Q: What is the target, and where does the binder sit on it?

A: It is DNA damage-inducible protein I from Enterobacterales. An antibody Fv is modelled against a mostly helical site where acidic side chains lie beside a hydrophobic patch. The structures and binding effects are all computed, and would need experiments to confirm them.

Q: The target sequence is: MRVEVTIDKTKPPPSGAIEALTIELSKRVNRQFPDAVIQVRYASANGLSVLRGRKTDRDLIEEIRQETWESADEWFSTE

The starting Fv is: VH: QVQLVQSGAEVKKPGSSVKVSCKASGGSFDYLNIHWVRQAPGQGLEWIGRILLIIDQTNYNQKFKGRATITADKSTSTAYMELSSLRSEDTAVYYCARMSIRGKSSSDYWGQGTLVTVSS VL: QIQLTQSPSSLSASVGDRVTITCSASSSVRHMYWYQQKPGKAPKAWIYYTDKLESGVPSRFSGSGSGTDYTLTISSLQPEDFATYYCQQLYDLPYTFGGGTKVEIK

A model of the two together, with the target as the first chain:
Amino acid sequence: MRVEVTIDKTKPPPSGAIEALTIELSKRVNRQFPDAVIQVRYASANGLSVLRGRKTDRDLIEEIRQETWESADEWFSTE
Amino acid sequence: QVQLVQSGAEVKKPGSSVKVSCKASGGSFDYLNIHWVRQAPGQGLEWIGRILLIIDQTNYNQKFKGRATITADKSTSTAYMELSSLRSEDTAVYYCARMSIRGKSSSDYWGQGTLVTVSS
Amino acid sequence: QIQLTQSPSSLSASVGDRVTITCSASSSVRHMYWYQQKPGKAPKAWIYYTDKLESGVPSRFSGSGSGTDYTLTISSLQPEDFATYYCQQLYDLPYTFGGGTKVEIK
């Protein structure tokens, strides 16, 4: 299973956020899908693509993605 | 702990606009989710919209299509909700809140509320 | 839009009673969130993630459910528990609340 998350390049998050998101999203997704590979990149829009997964898997990963962003004050910090 | 302090009560005429502020302290404002919820007198809670500050993303309840605008100023740690074309039905207490969604011990934080009265 | 239906809309109960409030969603949600609100005050987060109590919430409160059907239960009602309780889903936009359940002294 391969999960690709895109970030709108016209509204970039803070420095280091893409790497931190990749780490945190991988932890959360791998609890349900241990073999999933997560990639985060810039694109023209925010989005989610899941290769080699069921429809119900995509729906669950979308929920995890939304929850991960909405809890950013709990997992993301800059020093 | 994060604290949310809102602007004071306002009395508005129909057709005008109101902009309610929500100042955050005691935490990392730039990474908060800020939701706006209203409650008309004697009624239940109604979700207006939210902003995810880390990616500057907003989402709105379509009931408020074109009338609600949620913004933020990171330099003052303040979120805003502006509601335009006010009607008497918009009379309510308006709350800002940081909402907990998953898996952490962090609590929700609610502002004290801002009464907006729309009367002619 | 996911509609949440709370039942009952109000109830009268005595101190010591067992009280159960239900919240039914128009389509499946993964979890339910509950708020307690007293008159003139902002809502307080009470139960998150279906069955987890917020800090300071007495153990006489519990939550349960899955899919479309969720409950908040008070095992032995106390005087400070008289309030309005709201359920909320945070699964799908727009986020929505139940209509509330007012718990009153009998």
């Amino acid at each position: 299973m391969r999960v690709e998350v895109t970030i709108d390049k016209t509204k970039p998050p803070p420095s280091g956020a893409i790497e931190a998101l990749t780490i945190e999203l991988s932890k959360r997704v791998n609890r349900q899908f241990p073999d999933a590979v997560i990639q985060v990149r810039y694109a023209s829009a925010n989005g989610l693509s899941v290769l080699r997964g069921r429809k119900t898997d995509r729906d669950l990963i979308e929920e995890i993605r939304q929850e991960t962003w909405e809890s950013a004050d709990e997992w993301f910090s800059t020093e | 702990q994060v604290q949310l302090v809102q602007s004071g009560a306002e009395v508005k005429k129909p057709g005008s606009s109101v902009k309610v502020s929500c100042k955050a302290s005691g935490g990392s404002f730039d990474y908060l989710n800020i939701h706006w919820v209203r409650q008309a007198p004697g009624q239940g809670l109604e979700w207006i919209g939210r902003i995810l500050l880390i990616i500057d993303q907003t989402n709105y309840n379509q009931k408020f299509k074109g009338r609600a605008t949620i913004t933020a100023d990171k330099s003052t740690s303040t979120a805003y909700m502006e509601l335009s074309s006010l009607r008497s039905e918009d009379t309510a207490v308006y709350y800002c809140a940081r909402m907990s969604i998953r898996g952490k011990s962090s609590s929700d934080y609610w502002g004290q509320g801002t009464l907006v009265t729309v009367s002619s | 839009q996911i509609q949440l239906t709370q039942s009952p809309s109000s109830l009268s109960a005595s101190v010591g009673d067992r009280v159960t409030i239900t919240c039914s969603a128009s389509s499946s949600v993964r979890h339910m969130y509950w708020y307690q609100q007293k008159p003139g005050k902002a809502p307080k987060a009470w139960i998150y993630y279906t069955d987890k109590l917020e800090s300071g919430v007495p153990s006489r409160f519990s939550g349960s459910g899955s899919g479309t059907d969720y409950t908040l239960t008070i095992s032995s009602l106390q005087p400070e528990d008289f309030a309005t309780y709201y359920c909320q889903q945070l699964y799908d936009l727009p986020y929505t609340f139940g209509g509330g359940t007012k718990v009153e002294i009998k």

Numbering runs sequentially along each chain. The first candidate changes Y to Q at light-chain position 91, where tyrosine only grazes target E63 and Q66. What happens?

A: The substitution is predicted to improve binding, and this candidate becomes the parent, on which further changes are built. Glutamine rests against target E63, and heavy-chain H35 gains a hydrogen bond to target E70, though heavy-chain Q57 loses one to target N46 and heavy-chain R102 nears the like charges of target R28 and R31. A slimmer polar residue may suit this acidic edge.

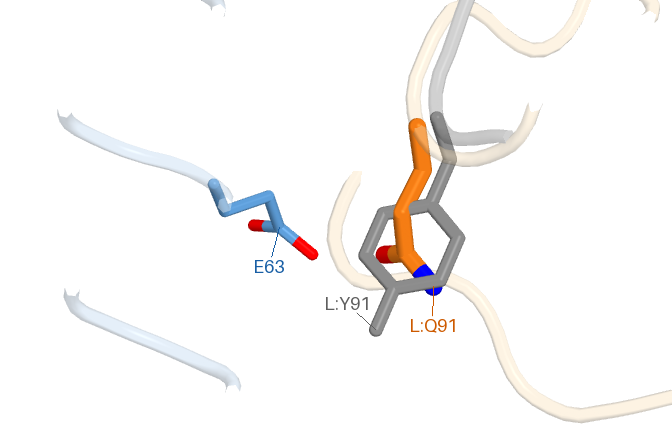
Light-chain Y to Q at position 91 beside target E63, with the old side chain gray, the new one orange and the target blue. Only one of the repeated predictions is pictured each time, with dashes for its possible hydrogen bonds; some don't hold up in repeat predictions, and the text doesn't count them.

Q: Heavy-chain Y31 lies against target P14, D73 and F76, with a backbone hydrogen bond to D73. What about Y to H?

A: Predicted affinity is about the same, so the parent stays. Histidine keeps contact with target D73 and F76, which may be enough without the other two interactions.

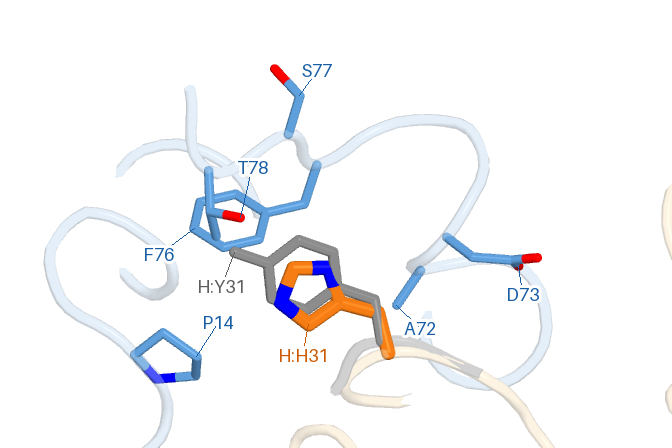
Heavy-chain Y to H at position 31, near target P14, D73 and F76.

Q: And L to R at heavy-chain position 52, where leucine sits against target E70?

A: That is predicted to impair binding severely. The arginine cannot be placed reliably, so its contacts are unknown. Possibly there is no room for a long, charged side chain, even beside an acid.

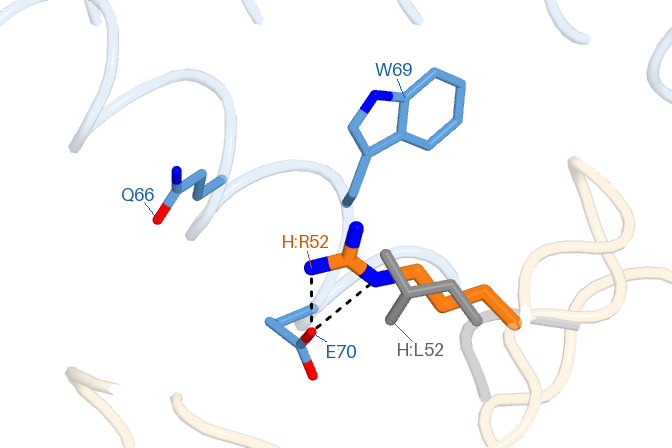
Heavy-chain L to R at position 52, with target Q66, W69 and E70.

Q: Heavy-chain I54 nestles among target P14, W69, A72 and F76. How does I to V fare?

A: It is a poorer predicted binder. Valine touches the same residues, but heavy-chain H35 loses its bond to target E70. Being a carbon smaller, valine probably fills this hydrophobic patch less well.

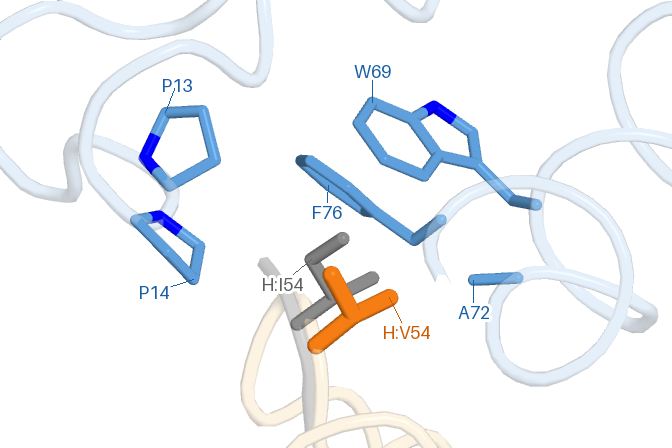
Heavy-chain I to V at position 54, among target P14, W69, A72 and F76.

Q: Light-chain R30 leans on target L60 and forms a salt bridge with target E63. What does R to K do?

A: It is predicted to weaken binding. Lysine keeps the salt bridge but loses target L60, and the bond from heavy-chain H35 to target E70 goes, despite some gains elsewhere. Charge alone seems not to replace arginine's reach and broad tip.

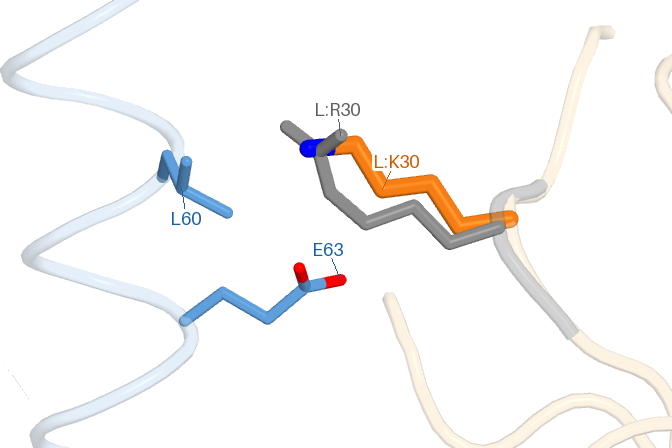
Light-chain R to K at position 30, beside target L60 and E63.

Q: Back at heavy-chain position 31, where tyrosine meets target P14, D73 and F76, what about Y to N?

A: It performs much like the parent in silico and is not kept. Asparagine retains the backbone bond to target D73, touches target A72, D73 and T78, and hydrogen bonds to the backbone of target F76. These contacts may offset the loss of the ring.

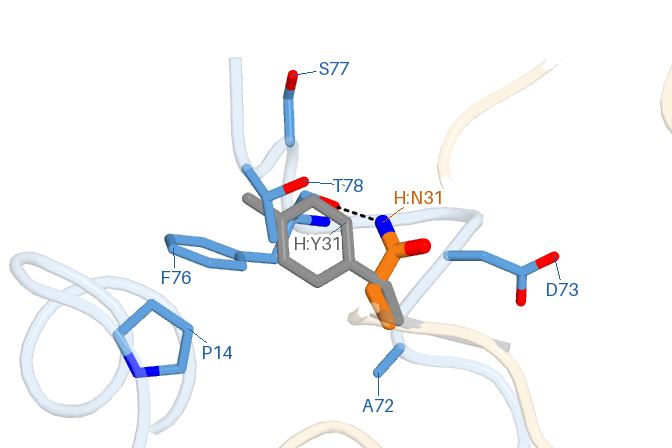
Heavy-chain Y to N at position 31, near target A72, D73, F76 and T78.

Q: What about R to L at light-chain position 30, replacing the arginine on target L60 and E63?

A: Predicted affinity is lower. Leucine only brushes those two residues, and heavy-chain H35 again loses its bond to target E70. A short nonpolar side chain cannot form the salt bridge, which probably contributes.

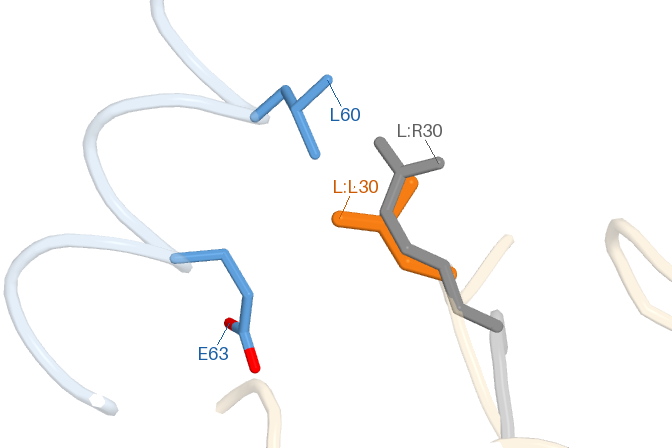
Light-chain R to L at position 30, with target L60 and E63.

Q: Heavy-chain N33 hydrogen bonds to the backbone of target E70. What comes of N to R?

A: This candidate is a far poorer predicted binder, with no dependable placement for the arginine. A position so close to the target's backbone may lack space for it.

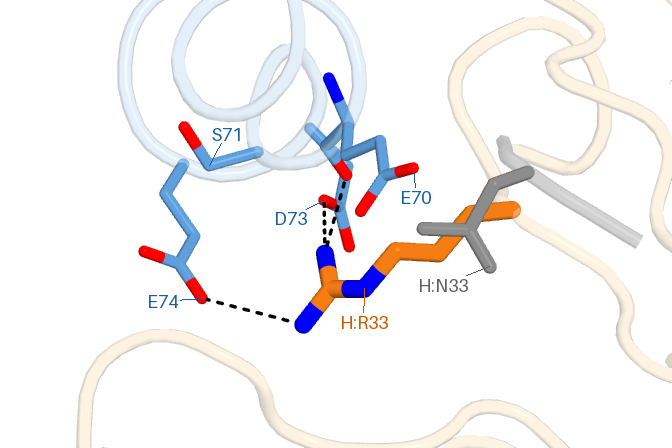
Heavy-chain N to R at position 33, near target E70, S71, D73 and E74.

Q: Heavy-chain G103 has no consistent contact with the target. What does G to S do?

A: It is predicted to strengthen binding and is carried into the parent. Serine hydrogen bonds to target E74. Heavy-chain N33 and R50 settle against target E70, and heavy-chain Q57 regains target N46. Heavy-chain R102 leaves the vicinity of target R28 and R31, while heavy-chain I101 loses target E67. The new hydroxyl plausibly anchors the loop in a better position.

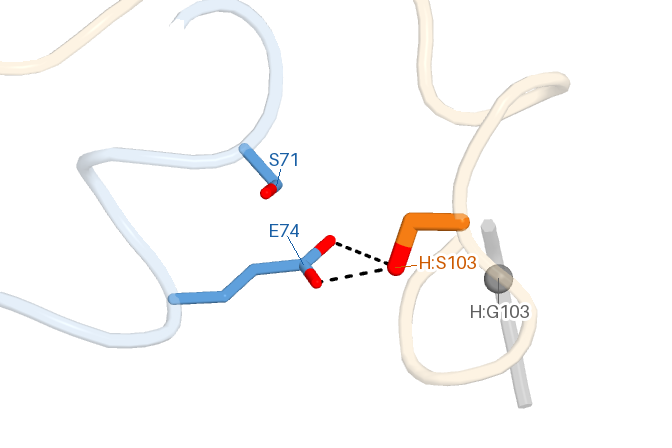
Heavy-chain G to S at position 103, beside target S71 and E74.

Q: Next door, heavy-chain R102 rests on target E67. How about R to I?

A: It underperforms the new parent in silico. Isoleucine touches target E67 and S71, and the light chain gains hydrogen bonds, but heavy-chain N33 loses a bond and packing with target E70, and heavy-chain R50 loses its bond to target Q66. Those losses, or removing a positive charge near so many acids, may be responsible.

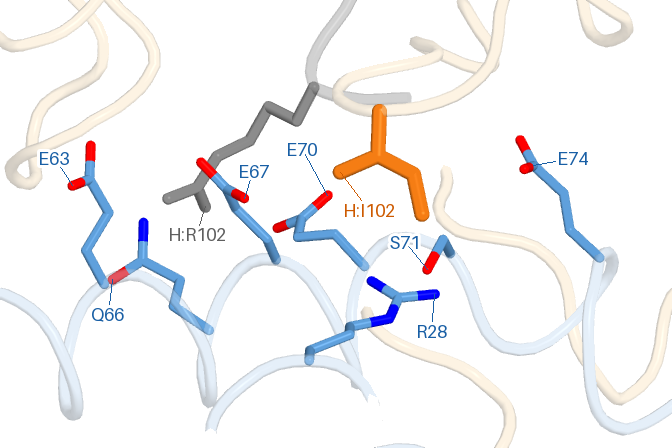
Heavy-chain R to I at position 102, near target E67, E70 and S71.

Q: What about I to T at heavy-chain position 54, in the patch formed by target P14, W69, A72 and F76?

A: The substitution is predicted to impair binding. Threonine keeps target W69 and A72 but loses P14 and F76, and heavy-chain N33 and H35 lose bonds to target E70. As with valine, a smaller side chain seems to underfill the patch, and a hydroxyl is a poor match for nonpolar neighbours.

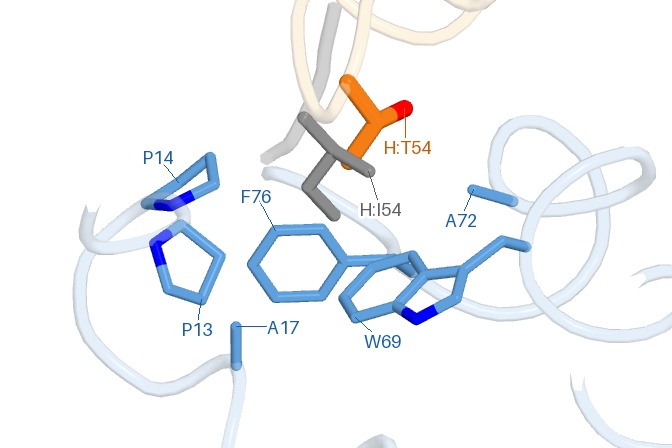
Heavy-chain I to T at position 54, among target P14, W69, A72 and F76.

Q: Light-chain Y95 only skims target E70 in this parent. What happens with Y to W?

A: Predicted binding is essentially unchanged, and tyrosine stays. Tryptophan lies against target E70 while heavy-chain R50 stops packing there, so one contact may simply replace another.

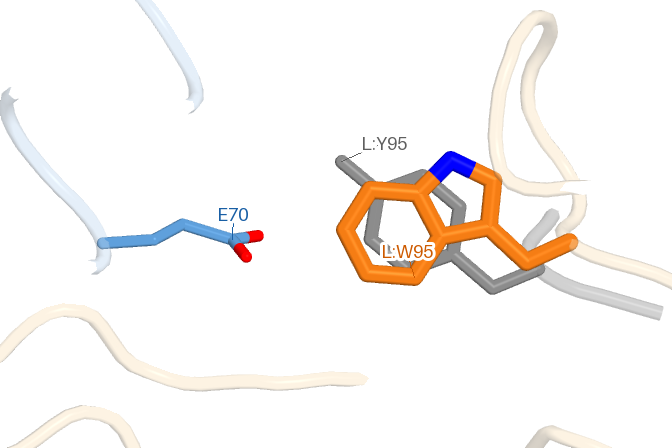
Light-chain Y to W at position 95, beside target E70.

Q: And D to Y at heavy-chain position 56, where aspartate lies against target K11?

A: It is level with the parent in silico and is not adopted. Tyrosine hardly reaches target K11, and small gains and losses appear elsewhere. Close contact with that lysine seems dispensable.

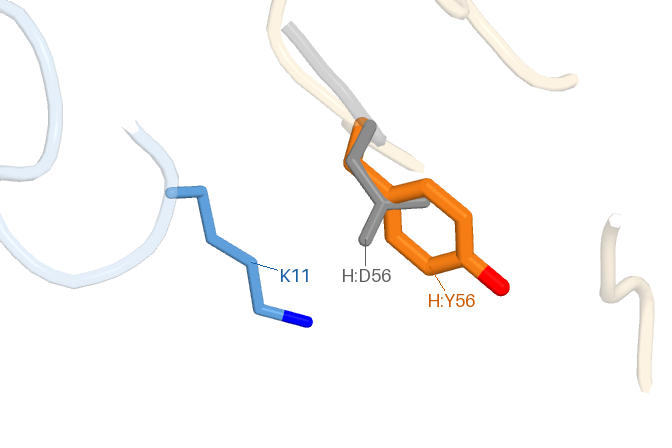
Heavy-chain D to Y at position 56, beside target K11.

Q: Heavy-chain Q57 hydrogen bonds to target N46. What does Q to E do?

A: Predicted affinity is higher, and this candidate becomes the parent. Glutamate bonds to the same target N46, and nothing else changes, so the contacts do not explain the gain. A charged acceptor might make that bond stronger.

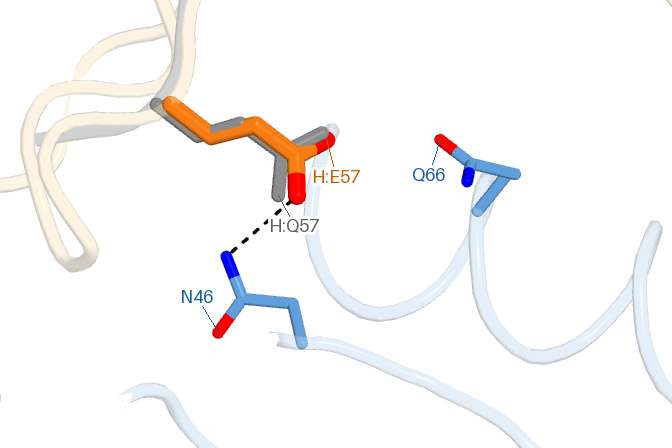
Heavy-chain Q to E at position 57, with target N46 and Q66.

Q: Light-chain R30 now bonds to the backbone of target D59, lies along target L60 and E63, and keeps its salt bridge. What about R to W?

A: Tryptophan is predicted to weaken binding. It retains only packing against target E63, suggesting that bulk cannot make up for the salt bridge and backbone bond.

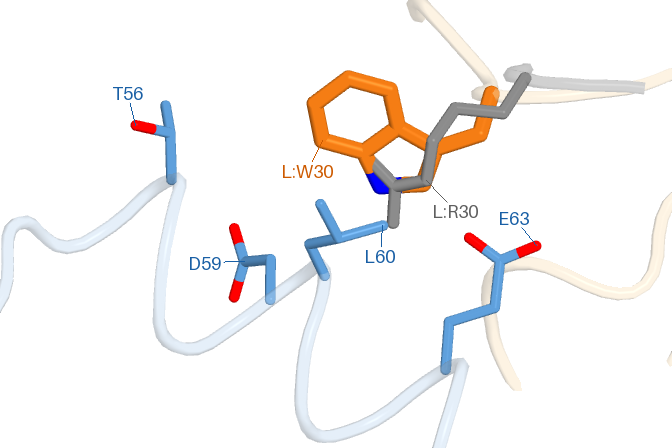
Light-chain R to W at position 30, near target D59, L60 and E63.

Q: Heavy-chain N33 now touches target E70 and bonds to both its backbone and side chain. How does N to V fare?

A: It is a comparable predicted binder, and the parent stays. Valine touches target E70 without those bonds, heavy-chain I55 picks up target I7, and some packing on target E67 and E70 is lost. Given the arginine result, compact size may matter more here than hydrogen bonding.

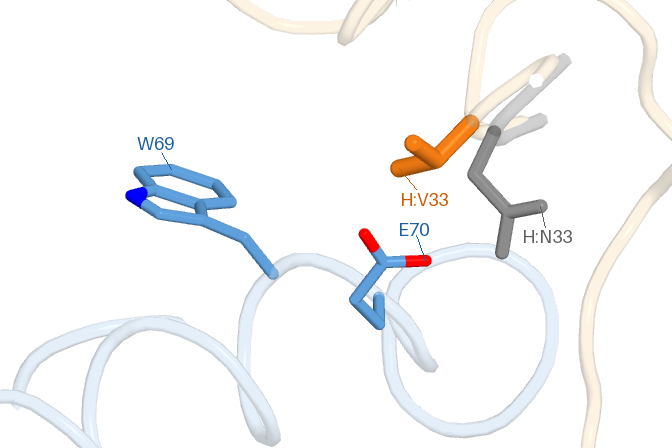
Heavy-chain N to V at position 33, beside target W69 and E70.

Q: What about I to V at heavy-chain position 101, where isoleucine contacts target E70?

A: Predicted affinity hardly moves, so isoleucine remains. Valine makes no lasting contact, and heavy-chain N33 loses a bond to target E70. However, heavy-chain R102 gains a salt bridge to that glutamate, and heavy-chain S105 and S106 engage target E74, so the loop appears to compensate.

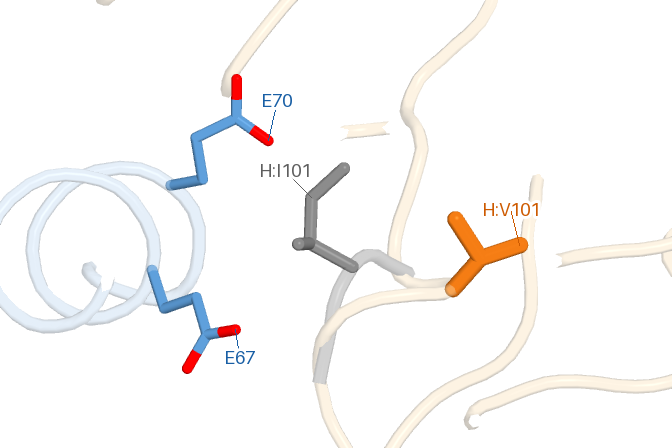
Heavy-chain I to V at position 101, with target E67 and E70.

Q: And R to T at light-chain position 30, where arginine spans target D59, L60 and E63?

A: That candidate underperforms in silico. Threonine offers just a hydrogen bond to target E63. It lacks the charge and is probably too short to reach the other partners.

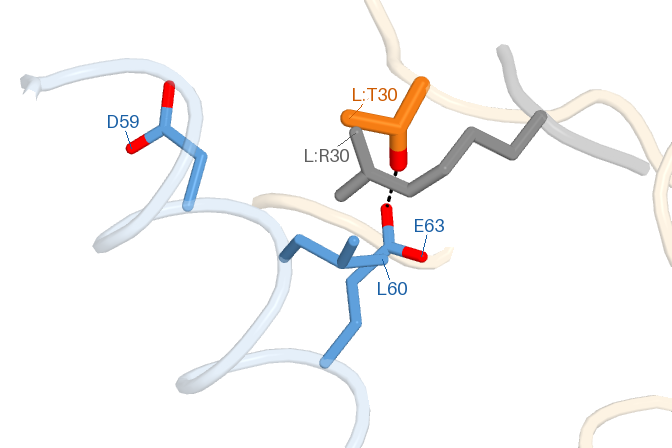
Light-chain R to T at position 30, near target D59, L60 and E63.

Q: Which design is best overall?

A: The one combining Y to Q at light-chain position 91, G to S at heavy-chain position 103 and Q to E at heavy-chain position 57. It is a far better predicted binder than the start, though confidence in its modelled interface is moderate.

Its sequence is: VH: QVQLVQSGAEVKKPGSSVKVSCKASGGSFDYLNIHWVRQAPGQGLEWIGRILLIIDETNYNQKFKGRATITADKSTSTAYMELSSLRSEDTAVYYCARMSIRSKSSSDYWGQGTLVTVSS VL: QIQLTQSPSSLSASVGDRVTITCSASSSVRHMYWYQQKPGKAPKAWIYYTDKLESGVPSRFSGSGSGTDYTLTISSLQPEDFATYYCQQLQDLPYTFGGGTKVEIK

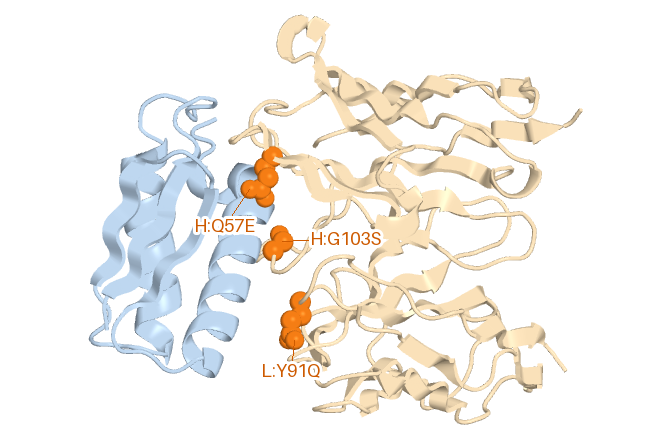
The whole final complex, with the target pale blue, the binder pale orange and side chains that differ from the start as orange spheres.

Q: So what does this target want from a binder?

A: The predictions favor positive charges and hydrogen bond donors along its acidic helical surface. Light-chain R30 pairs with target E63, heavy-chain R102 with target E67, heavy-chain R50 and H35 with target E70, and heavy-chain R98 with target D73 and E74, although heavy-chain positions 35, 50 and 98 are untested. For the hydrophobic patch around target W69 and F76, they favor isoleucine at heavy-chain position 54. Around these anchors, they prefer glutamine at light-chain position 91, serine at heavy-chain position 103 to reach target E74, and glutamate at heavy-chain position 57 facing target N46.

Heavy-chain positions 31, 56 and 101 and light-chain position 95 tolerate the substitutions tried, without predicted gain. The predictions argue against replacing light-chain R30, even with lysine, shrinking heavy-chain I54, or trading heavy-chain R102 for isoleucine. Above all, they favor compact, uncharged side chains over arginine at heavy-chain positions 33 and 52, despite the acid next to them.